The target was the glycine cleavage system H protein from Aquificota, a small lipoyl carrier protein. The site lay along a helical stretch near its C-terminus and the neighbouring loops, where charged side chains mixed with hydrophobic patches.

Target sequence: MEFPEDLLYTREHTWARQEEDGRVVIGVTEFVQRELGEISYVELPPEGEKVSQMEVIGSVESLRGVTEIYSPLSGTVMEVNELLLDDPTVINDDPYGEGWIAVVELEDPSELDRLMDAWDYQALIERELEGFSLEDDEEE

Starting binder, a nanobody: QVQLQESGGGLVQAGGSLRLSCAASGSDFIDLEIGWYRQAPGKQREFVAISYLERTGVAGSVKGRFTISRDNAKNTVYLQMNSLEPEDTAVYYCNVFLDYKMYWGQGTQVTVSA

Modelled complex:
């Protein structure tokens, strides 16, 4: 599983890439597409919407379930990836590139300091895959 | 802001036992997700154990040998390591997840000799 070092991450499995012009590209991580399998539907936020850090802004759906998309940052949605309306499986193929979800004009740059880098996010994923989330099934 | 202080590392012979401690301050200890990771030279970091509220978990590679526990009165989490093997040699890091990010201790060296 890949953890691009130029990205920031949330516990809710969203990523953010900072652009030079104060905009941030956001998407869902490789973990999401592995958990859902083949994605059949994406609900995108409307352009122009103001969003808050960790607010639900959309969803990703497959036969296995639905995962909500949480904005990693506060700002205004400037652009959405309309390719995903035609082919949501682009998220499966390239979650960090062509599978981007939205571009947000950042309201508060200090929020970037509260996000995880790749090293911390990888630690969270290692924990989820190996131990904590499985304890209820292993009590016997 | 959370501060973490690790202790209990050292040199031990194979088959021996060691108990690591992680003292946490600067936040409500009961609500903290506190865990242990380790990293050996030239290897990737590895999850070891986690404690959150009444729940615990350990990595498969140490299951049955390592136990995590907490003492809320002392604001401390313990990693009891039994039946130690040379492959357990690593720097052990305590960590906490709080307010969207992880906080890490400085690490404590555990060395298991043949």
């Amino acid at each position: 599983m890949e953890f691009p070092e130029d990205l920031l991450y949330t516990r809710e499995h969203t990523w953010a890439r900072q652009e030079e012009d104060g905009r941030v590209v956001i998407g869902v991580t490789e973990f999401v597409q592995r958990e859902l399998g083949e994605i059949s539907y994406v609900e995108l936020p409307p352009e122009g919407e103001k969003v808050s850090q960790m607010e639900v802004i959309g969803s990703v759906e497959s036969l296995r379930g639905v995962t909500e998309i949480y904005s990693p940052l506060s700002g205004t949605v400037m652009e959405v990836n309309e390719l995903l309306l035609d082919d949501p499986t682009v998220i499966n193929d390239d979650p960090y590139g062509e599978g981007w979800i939205a571009v947000v004009e950042l309201e508060d740059p200090s929020e970037l300091d509260r996000l995880m880098d790749a090293w911390d996010y990888q630690a969270l994923i290692e924990r989820e895959l190996e131990g904590f989330s499985l304890e209820d099934d292993e009590e016997e | 802001q959370v501060q973490l202080q690790e202790s209990g590392g050292g040199l031990v012979q194979a088959g021996g036992s060691l108990r690591l401690s992680c003292a946490a301050s600067g936040s409500d200890f009961i609500d903290l997700e506190i865990g242990w990771y380790r990293q050996a030279p030239g290897k990737q970091r590895e999850f070891v154990a986690i404690s959150y509220l009444e729940r615990t978990g350990v990595a498969g590679s140490v299951k049955g040998r390592f136990t995590i526990s907490r003492d809320n009165a002392k604001n401390t989490v313990y990693l009891q390591m039994n039946s130690l093997e040379p492959e357990d040699t690593a720097v052990y890091y305590c960590n906490v997840f709080l307010d969207y990010k992880m906080y890490w201790g400085q690490g404590t060296q555990v060395t298991v000799s043949a």

All structures and binding effects described here were computed, and none was measured. Numbering runs sequentially along each chain and follows no antibody scheme.

At the start, binder framework residues Tyr37, Arg45, Phe47 and Trp104 lay against the target helix between Trp119 and Glu130. The binder's CDR loops reached target Arg11, Arg114 and Arg127, along with Met54, Met116 and Phe132.

The first variant was E33D+Y52A+R55Y. Binder Glu33 in CDR1 had formed salt bridges with target Arg11 and Arg127, while CDR2 residues Tyr52 and Arg55 had no lasting contacts. Predicted affinity was reduced, and the starting design was kept. Asp33 made only a backbone hydrogen bond to target Arg127, which also bonded to binder Asn95. Ala52 stayed free and Tyr55 grazed target Gly131. The lost salt bridges may have mattered, though the shorter acid could not be blamed alone.

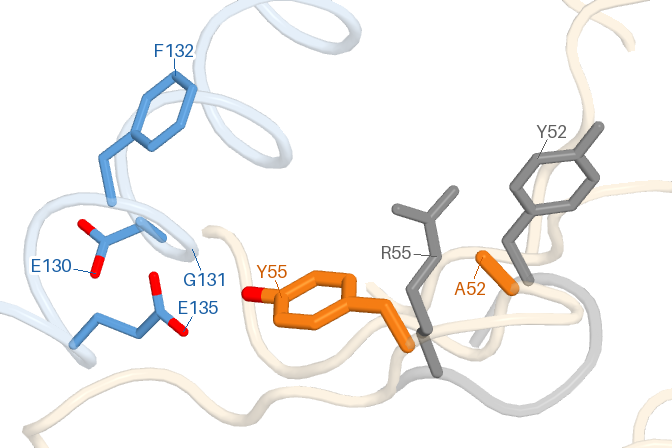
R55Y and Y52A near target Glu130, Gly131, Phe132 and Glu135, with old side chains gray, new ones orange and target residues blue. In every panel, a dashed line is a polar contact in that particular model; some don't hold up in repeat predictions, and the text doesn't count them.

Y52A+R55S+K101S changed the same CDR2 pair and CDR3 Lys101, which had rested on target Arg114 and hydrogen-bonded to the Asp113 backbone. The binder was predicted to be tighter than the starting design, and all three mutations were kept. Ser101 bonded to the backbone of target Arg114, Ser55 brushed target Phe132, and Ala52 made no contact. Replacing a positive side chain beside an arginine with a small polar one plausibly helped.

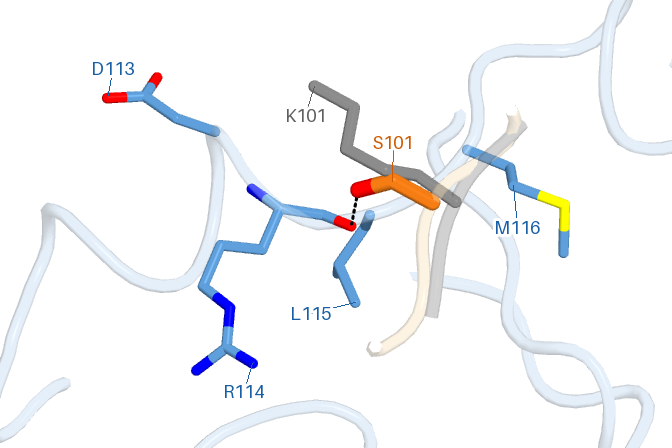
K101S beside target Asp113, Arg114, Leu115 and Met116.

D99A+S101R+M102Y fell within CDR3. Binder Asp99 had grazed target Arg114, Ser101 had bonded to its backbone, and Met102 had covered target Asp120, Ala123 and Leu124. The variant was a large loss for predicted binding and was dropped. Tyr102 still lay on the helix, but Arg101 made only glancing contacts, Ala99 made none, and binder Tyr100 left target Gln53. Losing the serine's bond while restoring positive charge was a likely cost.

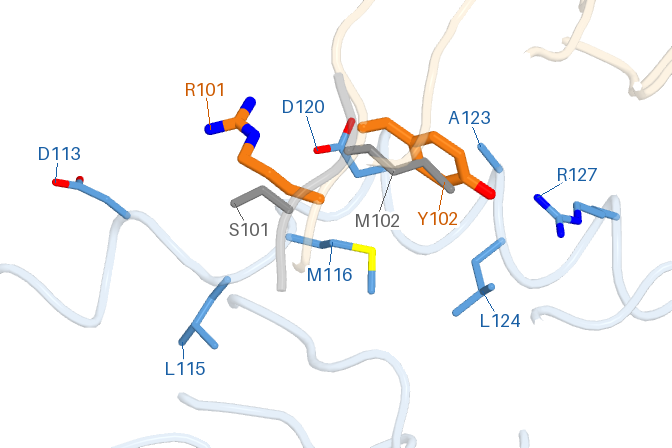
M102Y and S101R with target Asp113, Met116, Asp120, Ala123 and Leu124.

In I50Y+S55Y+M102T, CDR2 Ile50 had rested on target Arg127 and Gly131, binder Ser55 had skimmed target Phe132, and Met102 had lain along the helix. Computed affinity fell sharply, so nothing was kept. The binder shifted, with Tyr50 on target Arg127, Tyr55 out of contact and Thr102 reaching only target Asp120. Threonine was probably too short to replace methionine's hydrophobic coverage.

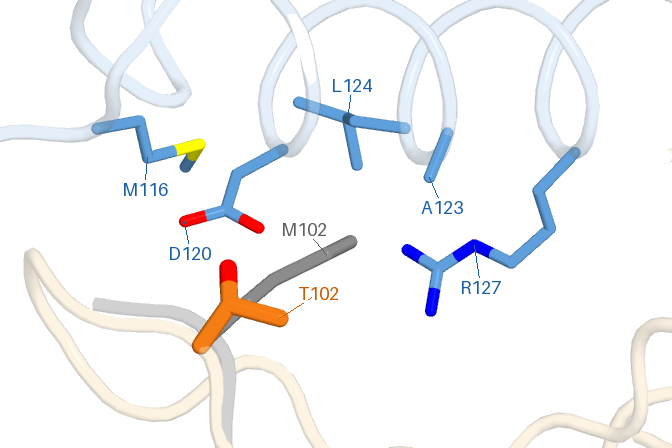
M102T facing target Met116, Asp120, Ala123 and Leu124.

F97L+D99Q+Y100L came next in CDR3. Binder Phe97 had contacted target Arg11 and Met116, Asp99 had grazed target Arg114, and Tyr100 had covered target Gln53, Met54 and Arg114. Binding was predicted to be tighter than in the best design so far, which this variant replaced. Both leucines kept the aromatics' partners. Gln99 added a backbone hydrogen bond to target Arg11 and a hydrogen bond to Arg114, although binder Glu33 lost its Arg11 bridge. Smaller hydrophobes apparently sufficed, and the new bonds may have supplied the gain.

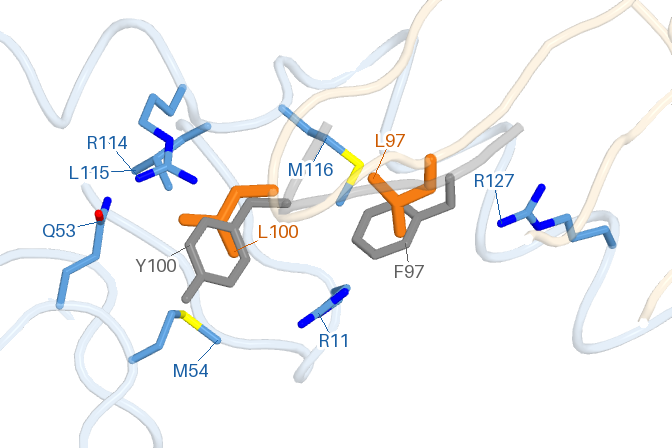
Y100L and F97L among target Arg11, Gln53, Met54, Arg114 and Met116.

N95D+L97I+S101L altered CDR3 Asn95, lightly touching target Ala123 and Arg127, along with Leu97 on target Arg11 and Met116, and Ser101 on the target's Arg114 backbone. It was a large predicted loss and was discarded. No reliable binding pose emerged, so contacts could not explain the result. In general, isoleucine branches closer to the backbone than leucine, and leucine lacks serine's hydroxyl.

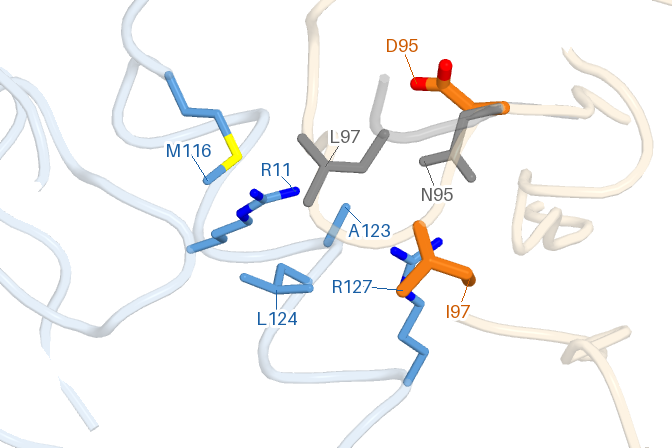
L97I and N95D laid onto the earlier design's pose, near target Arg11, Met116, Ala123 and Arg127.

Before G57F+N95T+M102F, CDR2 Gly57 had no stable partner, binder Asn95 skimmed the helix, and Met102 lay on target Met116, Asp120 and Leu124. Predicted affinity was greatly reduced, and the variant was set aside. Its placement on the target was uncertain. A rigid ring might have fitted less well than flexible methionine, but that remained conjecture.

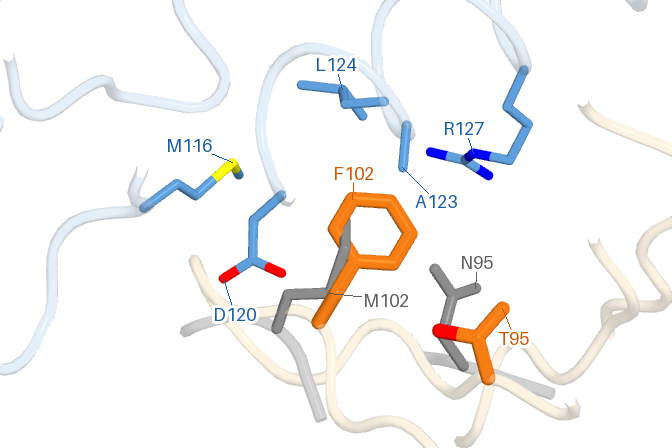
M102F and N95T with target Met116, Asp120, Ala123, Leu124 and Arg127.

E33D+V58S+N95S changed binder Glu33, then bridged to target Arg127, and two marginal contacts: CDR2 Val58 near target Leu134, and Asn95 near the helix. The binder was predicted to be far looser than the best design so far, which stayed. Again the pose was unresolved. Every Asn95 replacement had coincided with this result, suggesting a structural role that no variant isolated.

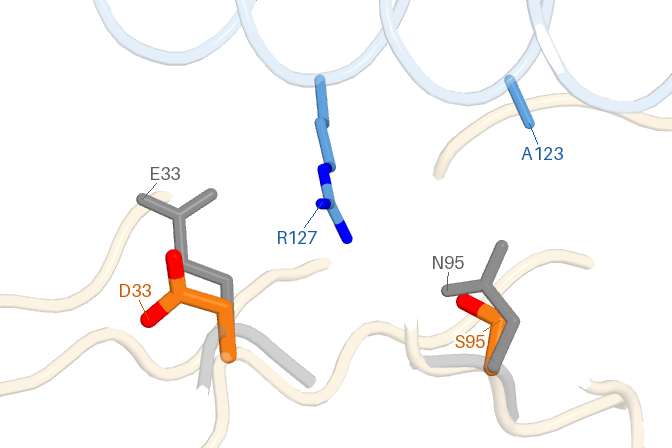
E33D and N95S superimposed on the earlier design's pose, beside target Ala123 and Arg127.

Q99D+L100R+S101G replaced binder Gln99 and Ser101, both hydrogen-bonded to target Arg114, and Leu100, seated on target Gln53, Met54 and Arg114. This was a large loss for computed binding and was not kept. All three new residues made only faint contacts. Binder Met102 left target Met116 and binder Trp104 left target Trp119, despite gains elsewhere at target Arg127 and Phe132. An arginine facing an arginine, together with a flexible glycine, may have loosened CDR3.

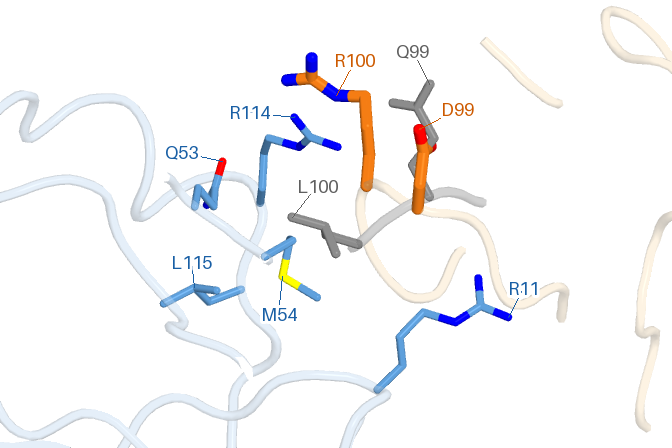
L100R and Q99D near target Arg11, Gln53, Met54 and Arg114.

G57F+Q99D+L100E changed the binder's unengaged Gly57, its Gln99 between target Arg11 and Arg114, and its Leu100 on the target's Met54 patch. Modelled affinity was reduced, leaving the best design so far in place. Phe57 gained packing against target Glu130 and Phe132, but Asp99 lost the glutamine's bonds. Glu100 contacted target Met54 and bonded to the Arg11 backbone, yet sat near target Glu12. Repulsion and lost bonds probably outweighed the added packing.

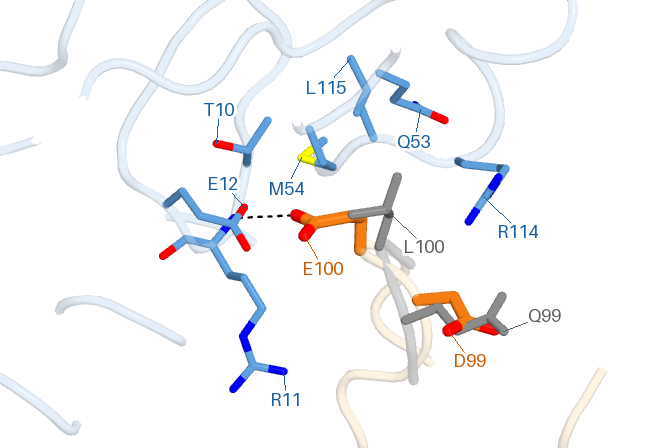
L100E and Q99D with target Arg11, Glu12, Met54 and Arg114.

In G35Q+I50Y+Q99E, CDR1 Gly35 had scarcely reached target Arg127, binder Ile50 had rested on it, and Gln99 had linked target Arg11 and Arg114. Predicted binding was about on par with the best design so far, which was retained. In a shifted pose, Gln35 bonded to target Arg127, Tyr50 covered target Arg127 and Phe132, and Glu99 formed a salt bridge with target Arg114. Binder Glu33 also regained target Arg11. These richer contacts did not explain the level result.

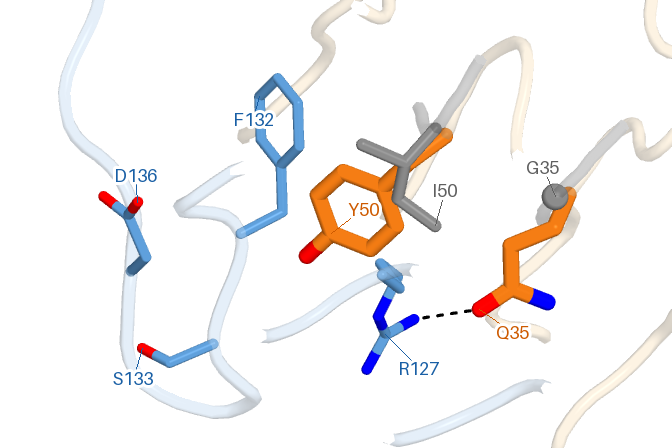
I50Y and G35Q beside target Arg127, Phe132, Ser133 and Asp136.

E33D+L53G+L98D shortened binder Glu33, paired with target Arg127, and replaced CDR2 Leu53 and CDR3 Leu98, neither in regular contact. It was a gain for predicted binding, and all three mutations were carried forward. Asp33 bridged target Arg11 and Arg127, while Gly53 stayed free. Asp98 formed a salt bridge with target Arg114 and took over binder Gln99's backbone bond to target Arg11. Binder Ser101 bonded further to Arg114, and Ile50 and Ser55 settled on target Phe132. Better charge pairing was the likely reason, though the earlier E33D variants suggested that it depended on context.

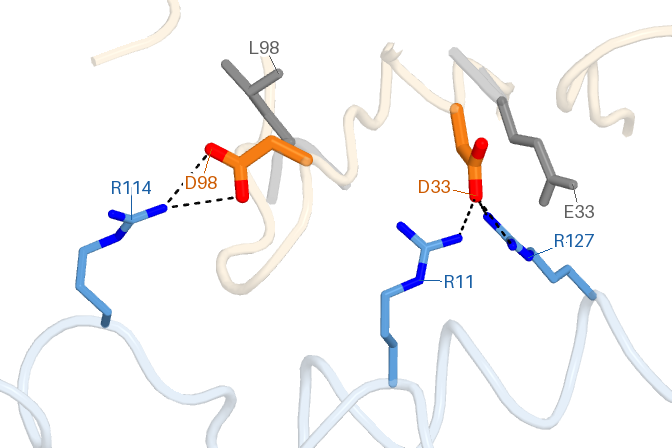
E33D and L98D among target Arg11, Arg114 and Arg127.

D33W+A52G+T56S replaced binder Asp33, the partner of target Arg11 and Arg127, and CDR2 Ala52 and Thr56, both skimming target Phe132. Predicted affinity was reduced, and the variant was dropped. Trp33 leaned on target Phe132, while Gly52 and Ser56 lost touch. Binder Asp98 also lost its salt bridge. Aromatic packing seemed a poor substitute for an acid between arginines.

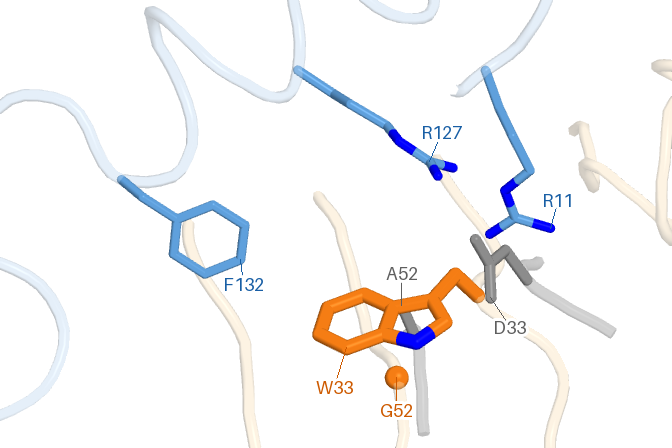
D33W and A52G near target Arg11, Arg127 and Phe132.

T56S+L100W+S101E changed the binder's peripheral Thr56, its Leu100 on the target's Met54 patch, and its Ser101, bonded to target Arg114. The modelled binder was far looser than the best design so far and was not kept. Ser56 and Trp100 retained their predecessors' partners, and Glu101 gained a salt bridge with Arg114. The contacts hardly explained so large a drop, although tryptophan's bulk or the lost backbone bond may have contributed.

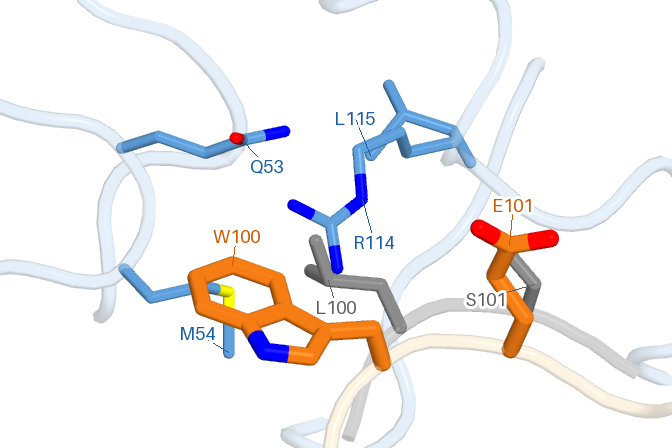
L100W and S101E against target Gln53, Met54, Arg114 and Leu115.

Before I50Q+S55D+M102F, binder Ile50 lay on target Arg127 and Phe132, Ser55 shared that phenylalanine, and Met102 spanned target Met116, Asp120, Ala123 and Leu124. The variant was a large predicted loss and was discarded. Gln50 added hydrogen bonds to target Arg127 and the Gly131 backbone, but Asp55 approached target Glu135 and Phe102 missed target Met116. Charge repulsion and a poorer fit on the helix were plausible causes.

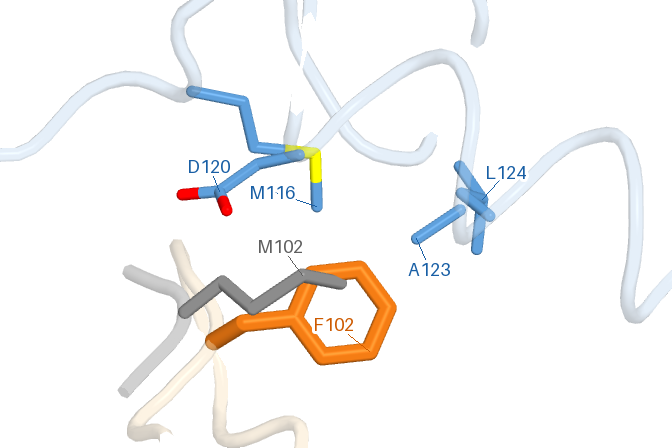
M102F opposite target Met116, Asp120, Ala123 and Leu124.

I50D+D98L+Q99W replaced binder Ile50 on target Arg127 and Phe132, Asp98 between target Arg11 and Arg114, and Gln99, by then only brushing Arg11. Computed affinity was greatly reduced, so the best design so far stood. The complex could not be modelled with confidence. Removing a hydrophobic contact and a salt bridge together was a possible cause.

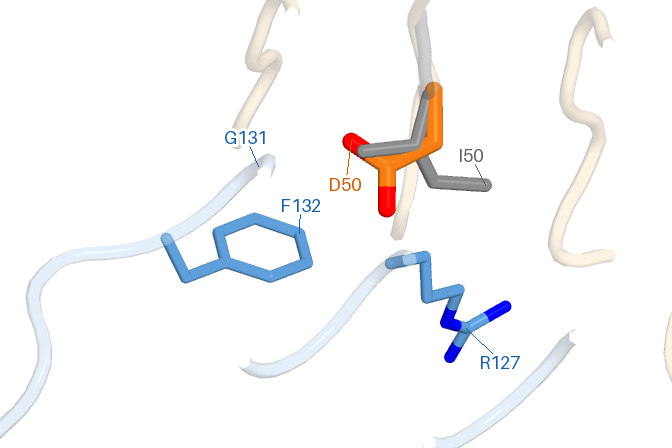
I50D placed on the earlier design's pose, near target Arg127, Gly131 and Phe132.

In G57S+L100R+S101F, binder Gly57 had grazed target Gly131, Leu100 had covered the target's Met54 patch, and Ser101 had bonded to target Arg114. Binding was predicted to be far looser, and the variant was rejected. Ser57 rested on Gly131, and Arg100 bonded to target Gln53 but sat close to Arg114. Phe101 lost the serine's bonds, and binder Asp33 lost its salt bridges. Like charges and added bulk may have disturbed the wider interface.

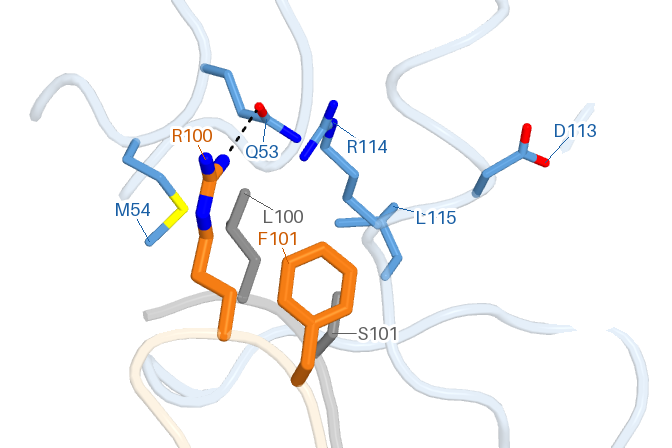
L100R and S101F with target Gln53, Met54, Asp113 and Arg114.

The best design overall carried E33D+Y52A+L53G+R55S+F97L+L98D+D99Q+Y100L+K101S. It was predicted to bind far better than the start, with a confidently modelled interface.

Final sequence: QVQLQESGGGLVQAGGSLRLSCAASGSDFIDLDIGWYRQAPGKQREFVAISAGESTGVAGSVKGRFTISRDNAKNTVYLQMNSLEPEDTAVYYCNVLDQLSMYWGQGTQVTVSA

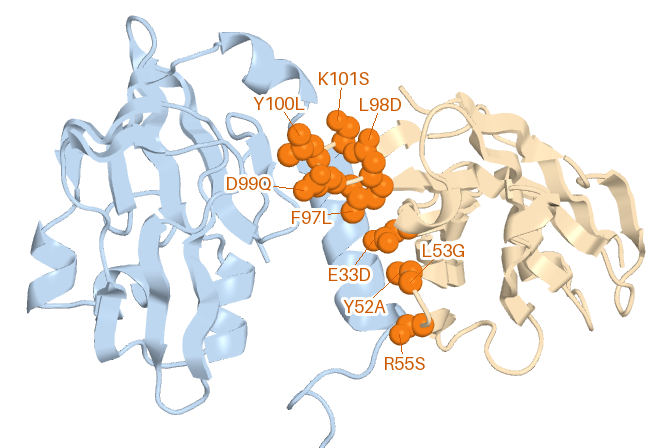
The whole final complex, with the target pale blue, the binder pale orange and side chains that differ from the start as orange spheres.

The predictions favored a binder that met target Arg11, Arg114 and Arg127 with well-placed acids, Asp33 and Asp98, and with a small hydrogen-bonding Ser101. They favored medium-sized hydrophobes around these: Leu97 on target Arg11 and Met116, Leu100 on the target's Met54 patch, Ile50 on target Arg127 and Phe132, and flexible Met102 along the helix. Small, neutral Ser55 suited the edge by target Phe132. Binder Tyr37, Arg45, Phe47 and Trp104 carried the framework's share of the interface and were never varied.

The predictions disfavored variants that replaced binder Asn95 or Met102, put charge or tryptophan at position 100, gave up Ser101, or removed the acid at 33. Extra negative charge was no general remedy, particularly near target Glu12 and Glu135. Because mutations always came in groups, each of these preferences remained an inference.